# Side-chain recognition between a minibinder and an HxlR-type protein

The target is an HTH hxlR-type domain-containing protein from Actinomycetes.

Target sequence: MGGYSEESEHVKGVGHMTTLNRPGAPDEHACGIDTAMEVIGGKWKVLILWALHEHPSRRFGELRRLLPGVSEKVLASHLREMETDGIVRRVSYDEVPPRVEYSLTDDGTRLNDALGPLAAWGRGRAKR

Starting minibinder sequence: SKYEELYERLLRQAKAAIAEGPEAVDEKLDSLLVALDKAESEQEEEVLFAVLIYINRNYFDAQ

Folding the sequences together gives this model.
């Protein structure tokens, strides 16, 4: 009875990040932070998240008024990207003229909530 | 070209909306967003963004 000397096991993380997977390991945080930054990268997407968190839904013009300095091209592109990323939901009402509203998805709300501690850290740092 | 005609038509509508006031501007913005979702070419998208830029410069930045 032989043939079990090498039990089939998946050696996870041999020579890569999981072999360094200590509690609080930088590689785990770096992977999650990279993913988050791909979604919220840049000044405007974080502010859009906040604006949509403060009200059940907003029209494009309302968002533009809340975000002085953003170009409408940038705002429209960011909203499309955020919809594709699943953090913003867009509803177009079939009326004449059409009305379009934006809101946070459940995932968008979770993302916005996750930014709270980061915002608090940032406010503390702004005092120098 | 049909894109020049599209731009001129949308620009006239944008100017009328600006003159009418904030609700008309919001309605025009929403219409432009719906049109962007339905755009079938890069040229059509460029026209729609040019109209959005016009509204930004002549309504939002002018206030």
């Amino acid at each position: 009875m032989g043939g079990y000397s090498e039990e089939s096991e998946h050696v996870k993380g041999v020579g890569h990040m999981t072999t360094l997977n200590r509690p609080g390991a930088p590689d785990e945080h770096a992977c999650g932070i990279d993913t988050a930054m791909e979604v919220i990268g840049g000044k405007w997407k974080v502010l859009i998240l906040w604006a949509l968190h403060e009200h059940p839904s907003r029209r494009f013009g309302e968002l533009r008024r809340l975000l002085p300095g953003v170009s409408e091209k940038v705002l429209a592109s960011h909203l499309r990207e955020m919809e594709t990323d699943g953090i913003v939901r867009r509803v177009s009402y079939d009326e004449v003229p059409p009305r379009v509203e934006y809101s946070l998805t459940d995932d968008g709300t979770r993302l916005n909530d996750a930014l709270g501690p980061l915002a608090a850290w940032g406010r503390g740092r702004a005092k120098r | 070209s049909k894109y020049e005609e599209l731009y001129e038509r949308l620009l006239r509508q944008a100017k009328a909306a600006i003159a009418e006031g904030p609700e008309a501007v919001d309605e025009k913005l929403d219409s432009l967003l719906v049109a962007l979702d339905k755009a079938e070419s890069e040229q059509e998208e460029e026209v729609l963004f040019a109209v959005l830029i016009y509204i930004n410069r002549n309504y939002f930045d002018a206030q």

Nothing here rests on measurement; every structure and effect is predicted.

## Around target Arg64, Arg65 and Pro98

The first mutant carries Phe60→Ile in binder helix 3 and ranks worse than the parent sequence, meaning the best design so far. The binder's phenyl ring lies against target Arg64, Arg65 and Glu72, whereas the isoleucine mutant cannot be placed with confidence. In this setting, a smaller side chain may cover those long target side chains less well.

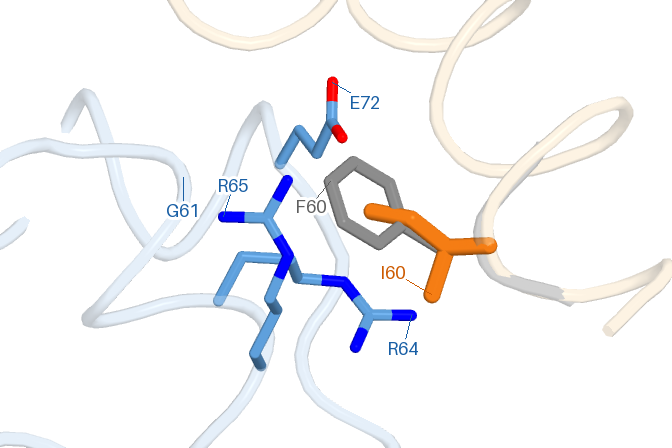
Binder Phe60→Ile laid onto the parent pose, with the old side chain gray, the new one orange, and target Gly61, Arg64, Arg65 and Glu72 blue. In every panel, a dashed line is a polar contact in that particular model; the text follows the consensus of the predictions, so the two can differ.

Asp26→Ser, in binder helix 2, is predicted to be harmful. The aspartate forms a salt bridge with target Arg65, and no reliable binding mode emerges with serine. A short, neutral side chain probably leaves that arginine without a partner.

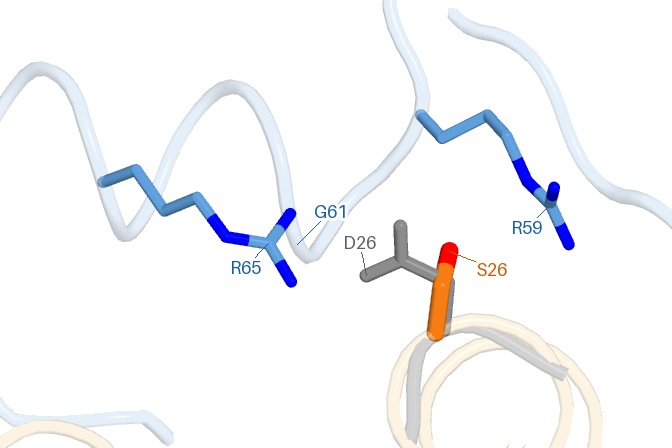
Binder Asp26→Ser overlaid on the parent pose, near target Arg59, Gly61 and Arg65.

Ser31→Val, further along helix 2, is predicted to be harmless but brings no gain. Both side chains rest on target Pro98, which suggests that this contact does not depend on the hydroxyl group. The parent sequence keeps serine.

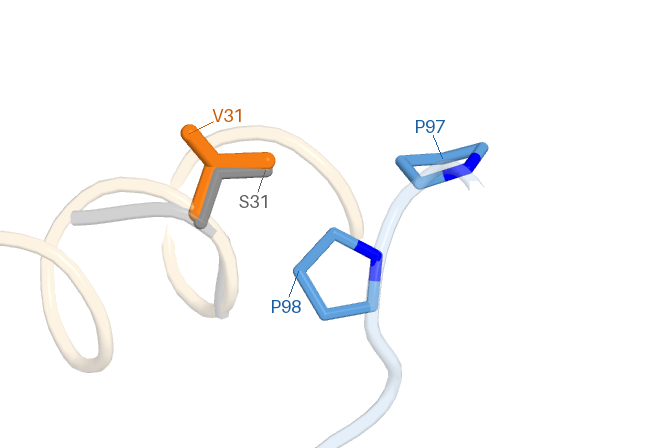
Binder Ser31→Val beside target Pro97 and Pro98.

With Asn56→Val in helix 3, the modelled interface deteriorates. Binder Asn56 hydrogen-bonds to target Arg64 and leans on Glu72, while the mutant's position on the target is uncertain. Valine's side chain cannot form hydrogen bonds, a likely handicap between two charged residues.

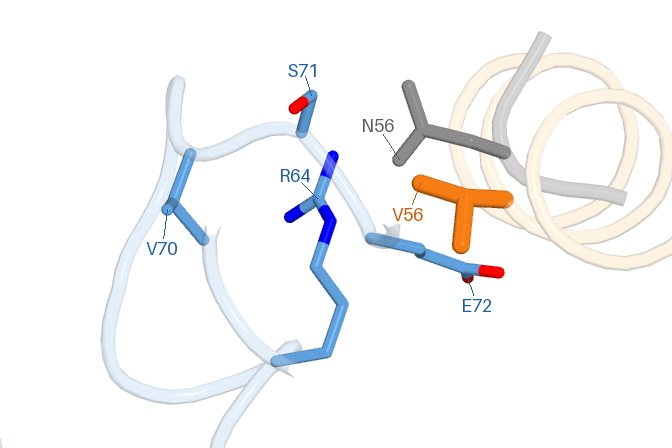
Binder Asn56→Val overlaid on the parent pose, with target Arg64, Val70, Ser71 and Glu72.

## From target Arg59 and Arg65 to Arg90

The helix 2 swap Asp30→Gly is expected to reduce affinity. Binder Asp30 pairs with the charge of target Arg59, touches Arg99 and Val100, and hydrogen-bonds to the Val100 backbone. Glycine has no side chain for these tasks and may also loosen the helix; no trustworthy complex results.

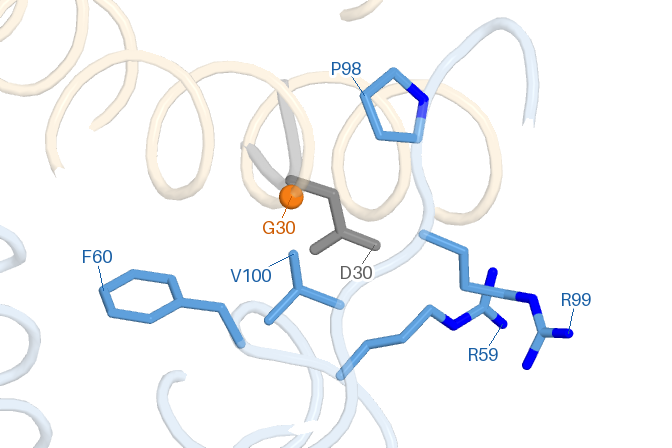
Binder Asp30→Gly among target Arg59, Phe60, Pro98, Arg99 and Val100.

Pro22→Glu, at the beginning of helix 2, ranks better and enters the parent sequence. Proline only grazes target Arg65, whereas glutamate settles against it. A longer, negatively charged side chain plausibly suits the arginine, although no salt bridge between them appears in this model.

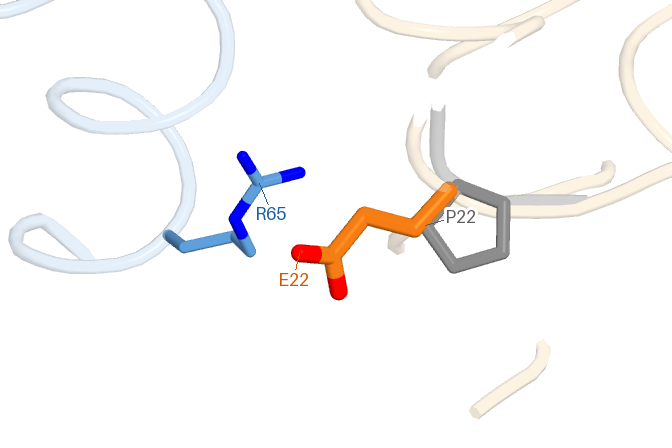
Binder Pro22→Glu next to target Arg65.

A double mutant, Asp37→Ser in helix 2 with Phe60→Gln in helix 3, ranks worse. It gives up both the carboxylate that pairs with target Arg90 and the ring that covers target Arg64, Arg65 and Glu72, and it lacks a dependable pose. Either loss could be responsible.

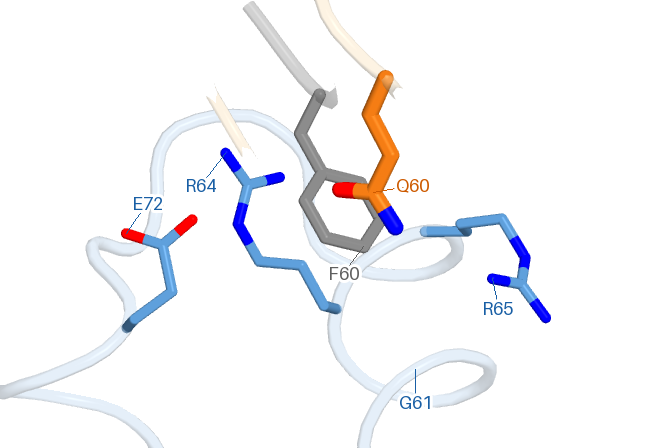
Binder Phe60→Gln with target Gly61, Arg64, Arg65 and Glu72.

Combining Leu29→Ile in helix 2 with Asn56→Leu in helix 3 is predicted to be very harmful. In the parent sequence, Leu29 touches target Phe60, and Asn56 hydrogen-bonds to target Arg64 and has a backbone hydrogen bond with target Glu72. The mutant cannot be docked convincingly. This agrees with the valine result at position 56, though the swap at 29 may share the blame.

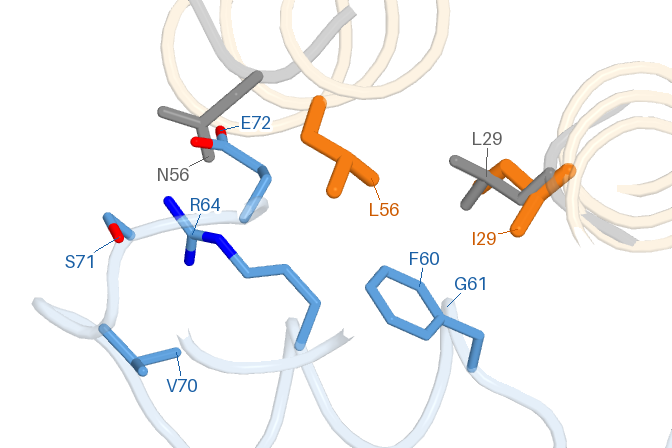
Binder Leu29→Ile and Asn56→Leu near target Phe60, Arg64 and Glu72.

When Glu27→Asn is made in helix 2, the modelled interface improves, and the swap is carried forward. Glutamate simply rests on target Pro97. Asparagine keeps that contact and adds a hydrogen bond to target Arg59, so a well-placed amide seems to count for more here than a negative charge.

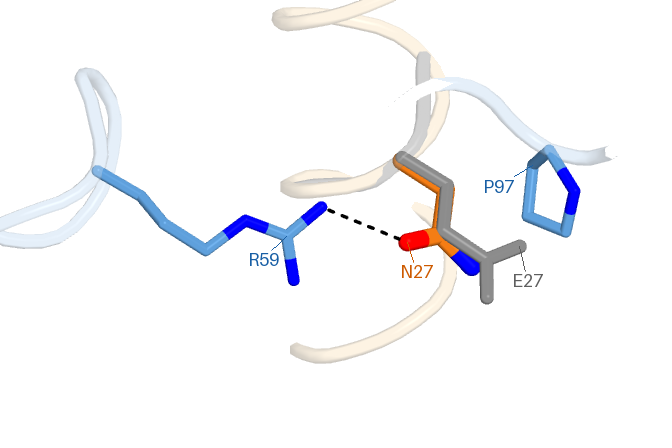
Binder Glu27→Asn with target Arg59 and Pro97.

## Target Phe60 and the helix bearing Glu72

Leu52→Met and Phe60→Ile, made together in binder helix 3, are expected to enhance affinity greatly, and both join the parent sequence. Where Leu52 meets only target Glu72, the flexible methionine also reaches target Phe60. Binder Ile60 stays against target Arg64 and Arg65 but lets go of Glu72. Elsewhere, binder Glu22 gains a salt bridge to target Arg65, binder Phe49 spreads onto target Glu72 and Ala76, and binder Leu29 leaves target Phe60.

Since isoleucine alone ranks worse in the starting sequence, it is tempting to credit methionine. But methionine is not introduced alone, and the parent sequence has changed in between, so the gain belongs to the pair.

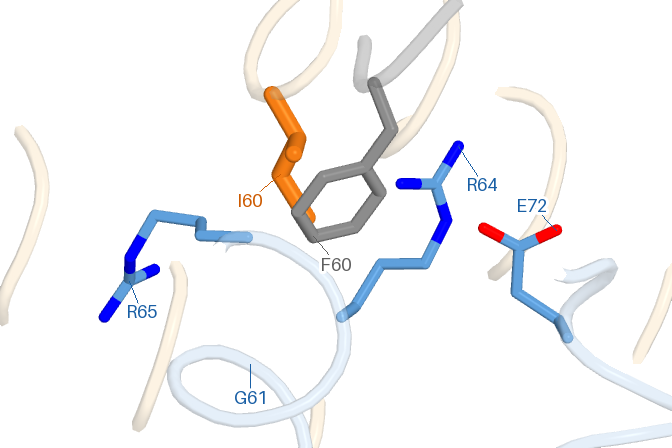
Binder Phe60→Ile beside target Gly61, Arg64, Arg65 and Glu72.

The mutant bearing Leu29→Tyr and Val34→Ser, both in helix 2, ranks far worse. Leu29 merely brushes target Gly61, while tyrosine presses on target Phe60 and Gly61. Val34 skims target Arg90, Ser92, Pro98 and Val100, while serine sits on Pro98. These local contacts do not explain the drop. However, binder Ile53 loses its packing against target Glu72 and binder Asn56 its hydrogen bond to it, hinting that the pair disturbs the seating of helix 3.

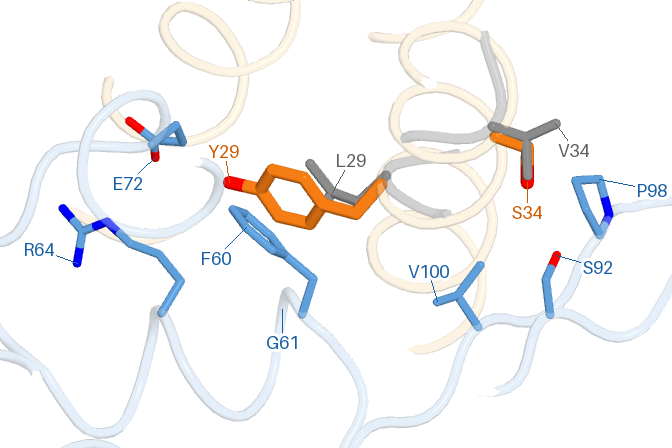
Binder Leu29→Tyr and Val34→Ser with target Phe60, Gly61, Glu72, Pro98 and their neighbours.

Phe49→Gln in helix 3 is expected to reduce affinity. The binder's ring spans target Glu72, Lys73 and Ala76, but glutamine makes no lasting contact. Despite its charges, this patch presents a methyl group and hydrocarbon stems, which probably favor a broad aromatic face over a flexible amide.

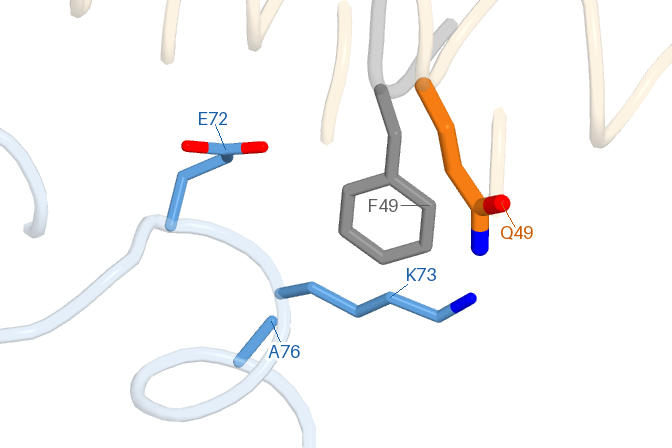
Binder Phe49→Gln opposite target Glu72, Lys73 and Ala76.

One turn along, Met52→Arg makes the modelled interface deteriorate sharply. Methionine fits against target Phe60 and Glu72, whereas arginine hardly reaches these or Ala76 and forms no salt bridge with the glutamate. Binder Phe49 also loses contact with target Glu72 and Ala76, and binder Ile53 with Glu72. A bulky charged group appears to disrupt a site suited to nonpolar packing.

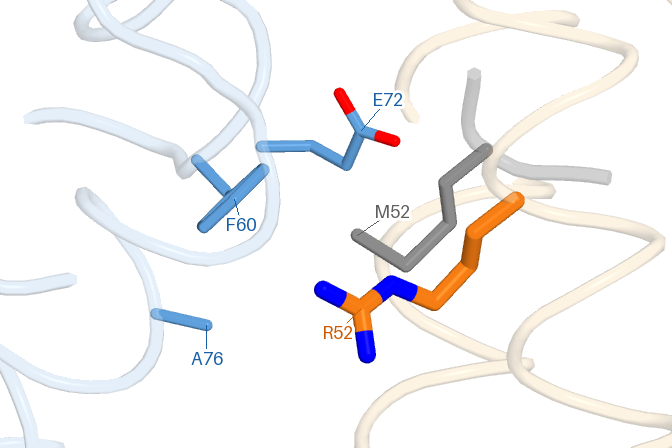
Binder Met52→Arg near target Phe60, Glu72 and Ala76.

## The target arginines facing helix 2

Asp37→Leu is predicted to be harmful. In the current parent sequence, the aspartate forms salt bridges with target Arg80 and Arg90. Leucine can only lie against Arg90, and that contact apparently does not make up for the lost charge pairing.

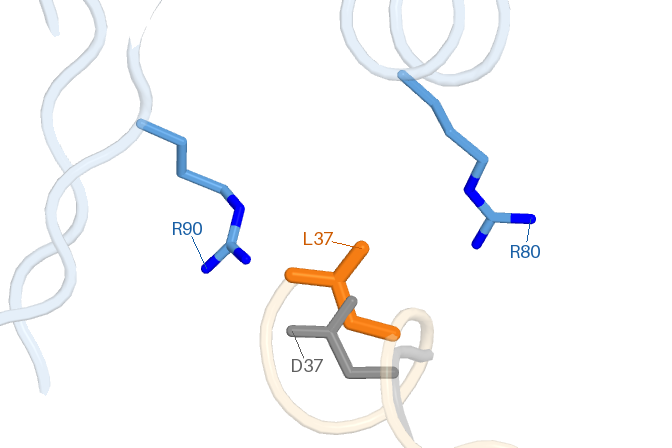
Binder Asp37→Leu with target Arg80 and Arg90.

The Asp30→Val mutant ranks far worse and has no well-defined place on the target. Valine is close to aspartate in size, yet its side chain can neither pair with target Arg59 nor accept a hydrogen bond from the target's Val100 backbone. Taken with the glycine result, this suggests that the position depends on the carboxylate's polar bonds.

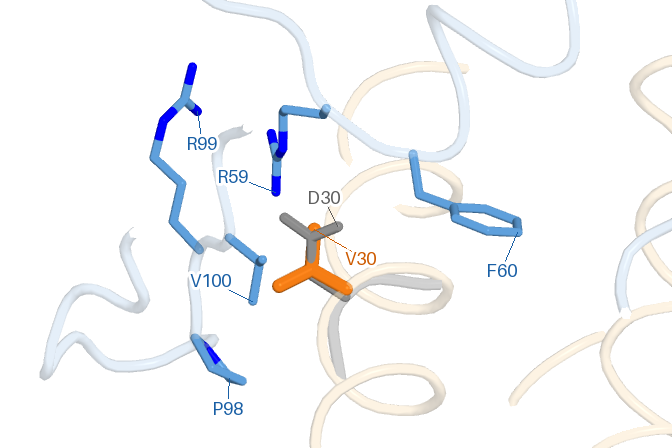
Binder Asp30→Val overlaid on the parent pose, with target Arg59, Phe60, Pro98, Arg99 and Val100.

Leu29→Tyr together with Asp30→Lys is expected to reduce affinity severely. The binder adopts a different pose, in which lysine holds none of aspartate's contacts and position 29 trades a faint touch on target Gly61 for equally faint ones on Glu72 and Lys73. Repulsion between the lysine and target Arg59 is a plausible cause, but tyrosine's share cannot be separated out.

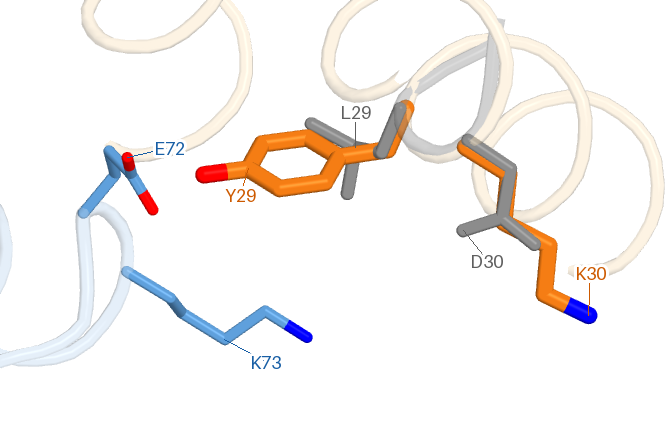
Binder Leu29→Tyr and Asp30→Lys, with the old binder laid onto the new pose near target Glu72 and Lys73.

## The surroundings of target Glu72 and Arg65

Ile53→Gly in helix 3 is predicted to be helpful and becomes part of the parent sequence. Isoleucine lies against target Glu72, which glycine scarcely meets, and binder Asn56 also stops packing on that residue. The contacts do not account for the gain. Removing a branched hydrophobic group might ease crowding around the glutamate, but that is conjecture.

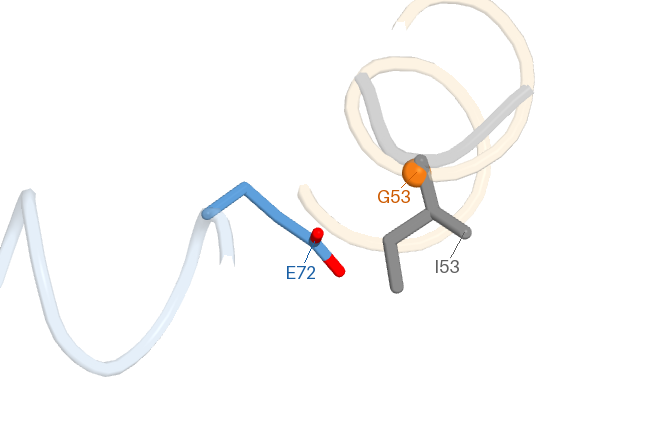
Binder Ile53→Gly beside target Glu72.

Asp26→Gln in helix 2 leaves the ranking essentially unchanged, so aspartate stays. The salt bridge to target Arg65 gives way to packing on target Arg59 and Gly61. Binder Glu22 also loses its packing on Arg65, and binder Asn56 its hydrogen bond to target Arg64. Glutamine's reach may supply compensation that serine cannot, and Glu22, absent from the serine mutant, may make this charge less necessary.

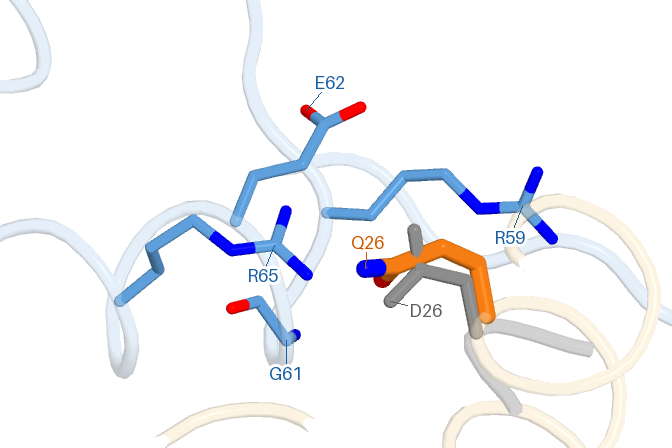
Binder Asp26→Gln among target Arg59, Gly61, Glu62 and Arg65.

Phe49→Tyr in helix 3 ranks about level with the parent sequence and is not adopted. Tyrosine keeps the contacts with target Glu72 and Lys73, though not with Ala76. Set beside the glutamine mutant, it points to the aromatic ring as the useful feature.

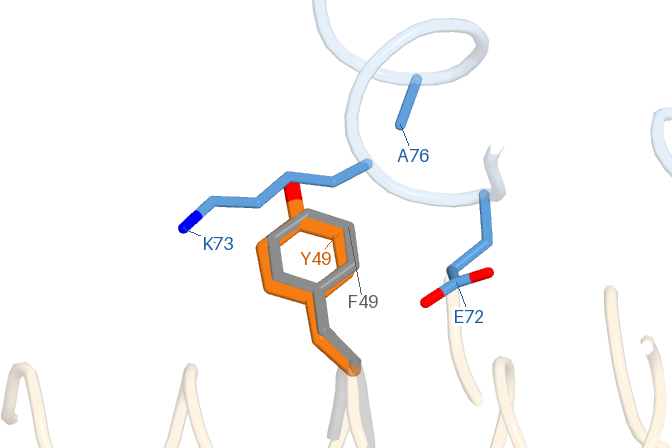
Binder Phe49→Tyr opposite target Glu72, Lys73 and Ala76.

## The interface as a whole

The best design carries Pro22→Glu, Glu27→Asn, Leu52→Met, Ile53→Gly and Phe60→Ile. It ranks far better than the starting sequence, and its interface is predicted with confidence.

Its sequence: SKYEELYERLLRQAKAAIAEGEEAVDNKLDSLLVALDKAESEQEEEVLFAVMGYINRNYIDAQ

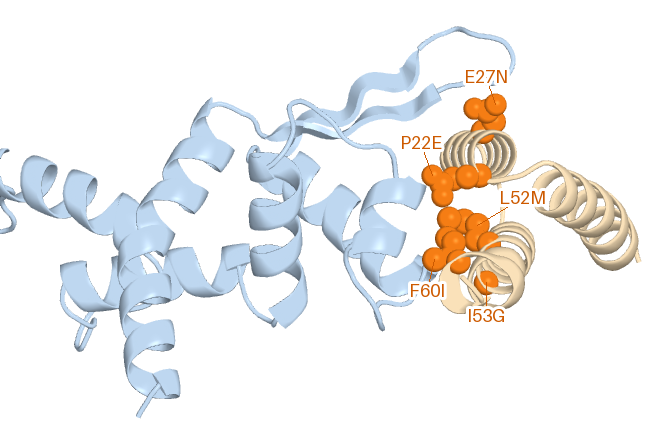
The whole complex, with the target pale blue, the binder pale orange and the side chains that differ from the start as orange spheres.

Along binder helix 2, the predictions favor acidic and polar side chains placed to meet the target's arginines. Asp30 is the clearest case, engaging both target Arg59 and the Val100 backbone, and every mutant lacking it ranks worse. Binder Asp37 pairs with target Arg90, and binder Glu22 and Asp26 with target Arg65, although glutamine is tolerated at 26. At binder position 27, asparagine is preferred to glutamate and adds a hydrogen bond to target Arg59. Binder Ser31 and Val34 rest on target Pro98, and binder Leu33 on target Phe60.

On binder helix 3, the predictions favor an aromatic ring at 49 over target Glu72 and Lys73, methionine at 52 against target Phe60, glycine over isoleucine at 53, and a hydrogen-bonding asparagine at 56 between target Arg64 and Glu72. Binder Ile60 covers target Arg64 and Arg65, but is supported only in the company of Met52. Binder Asp61 adds a salt bridge to target Arg64.

The predictions argue against removing the carboxylate at binder position 30 or 37, shortening 26 to serine, making 56 hydrophobic, or placing glutamine at 49 or arginine at 52. Tyrosine at 29 also calls for caution, although it appears only alongside other swaps.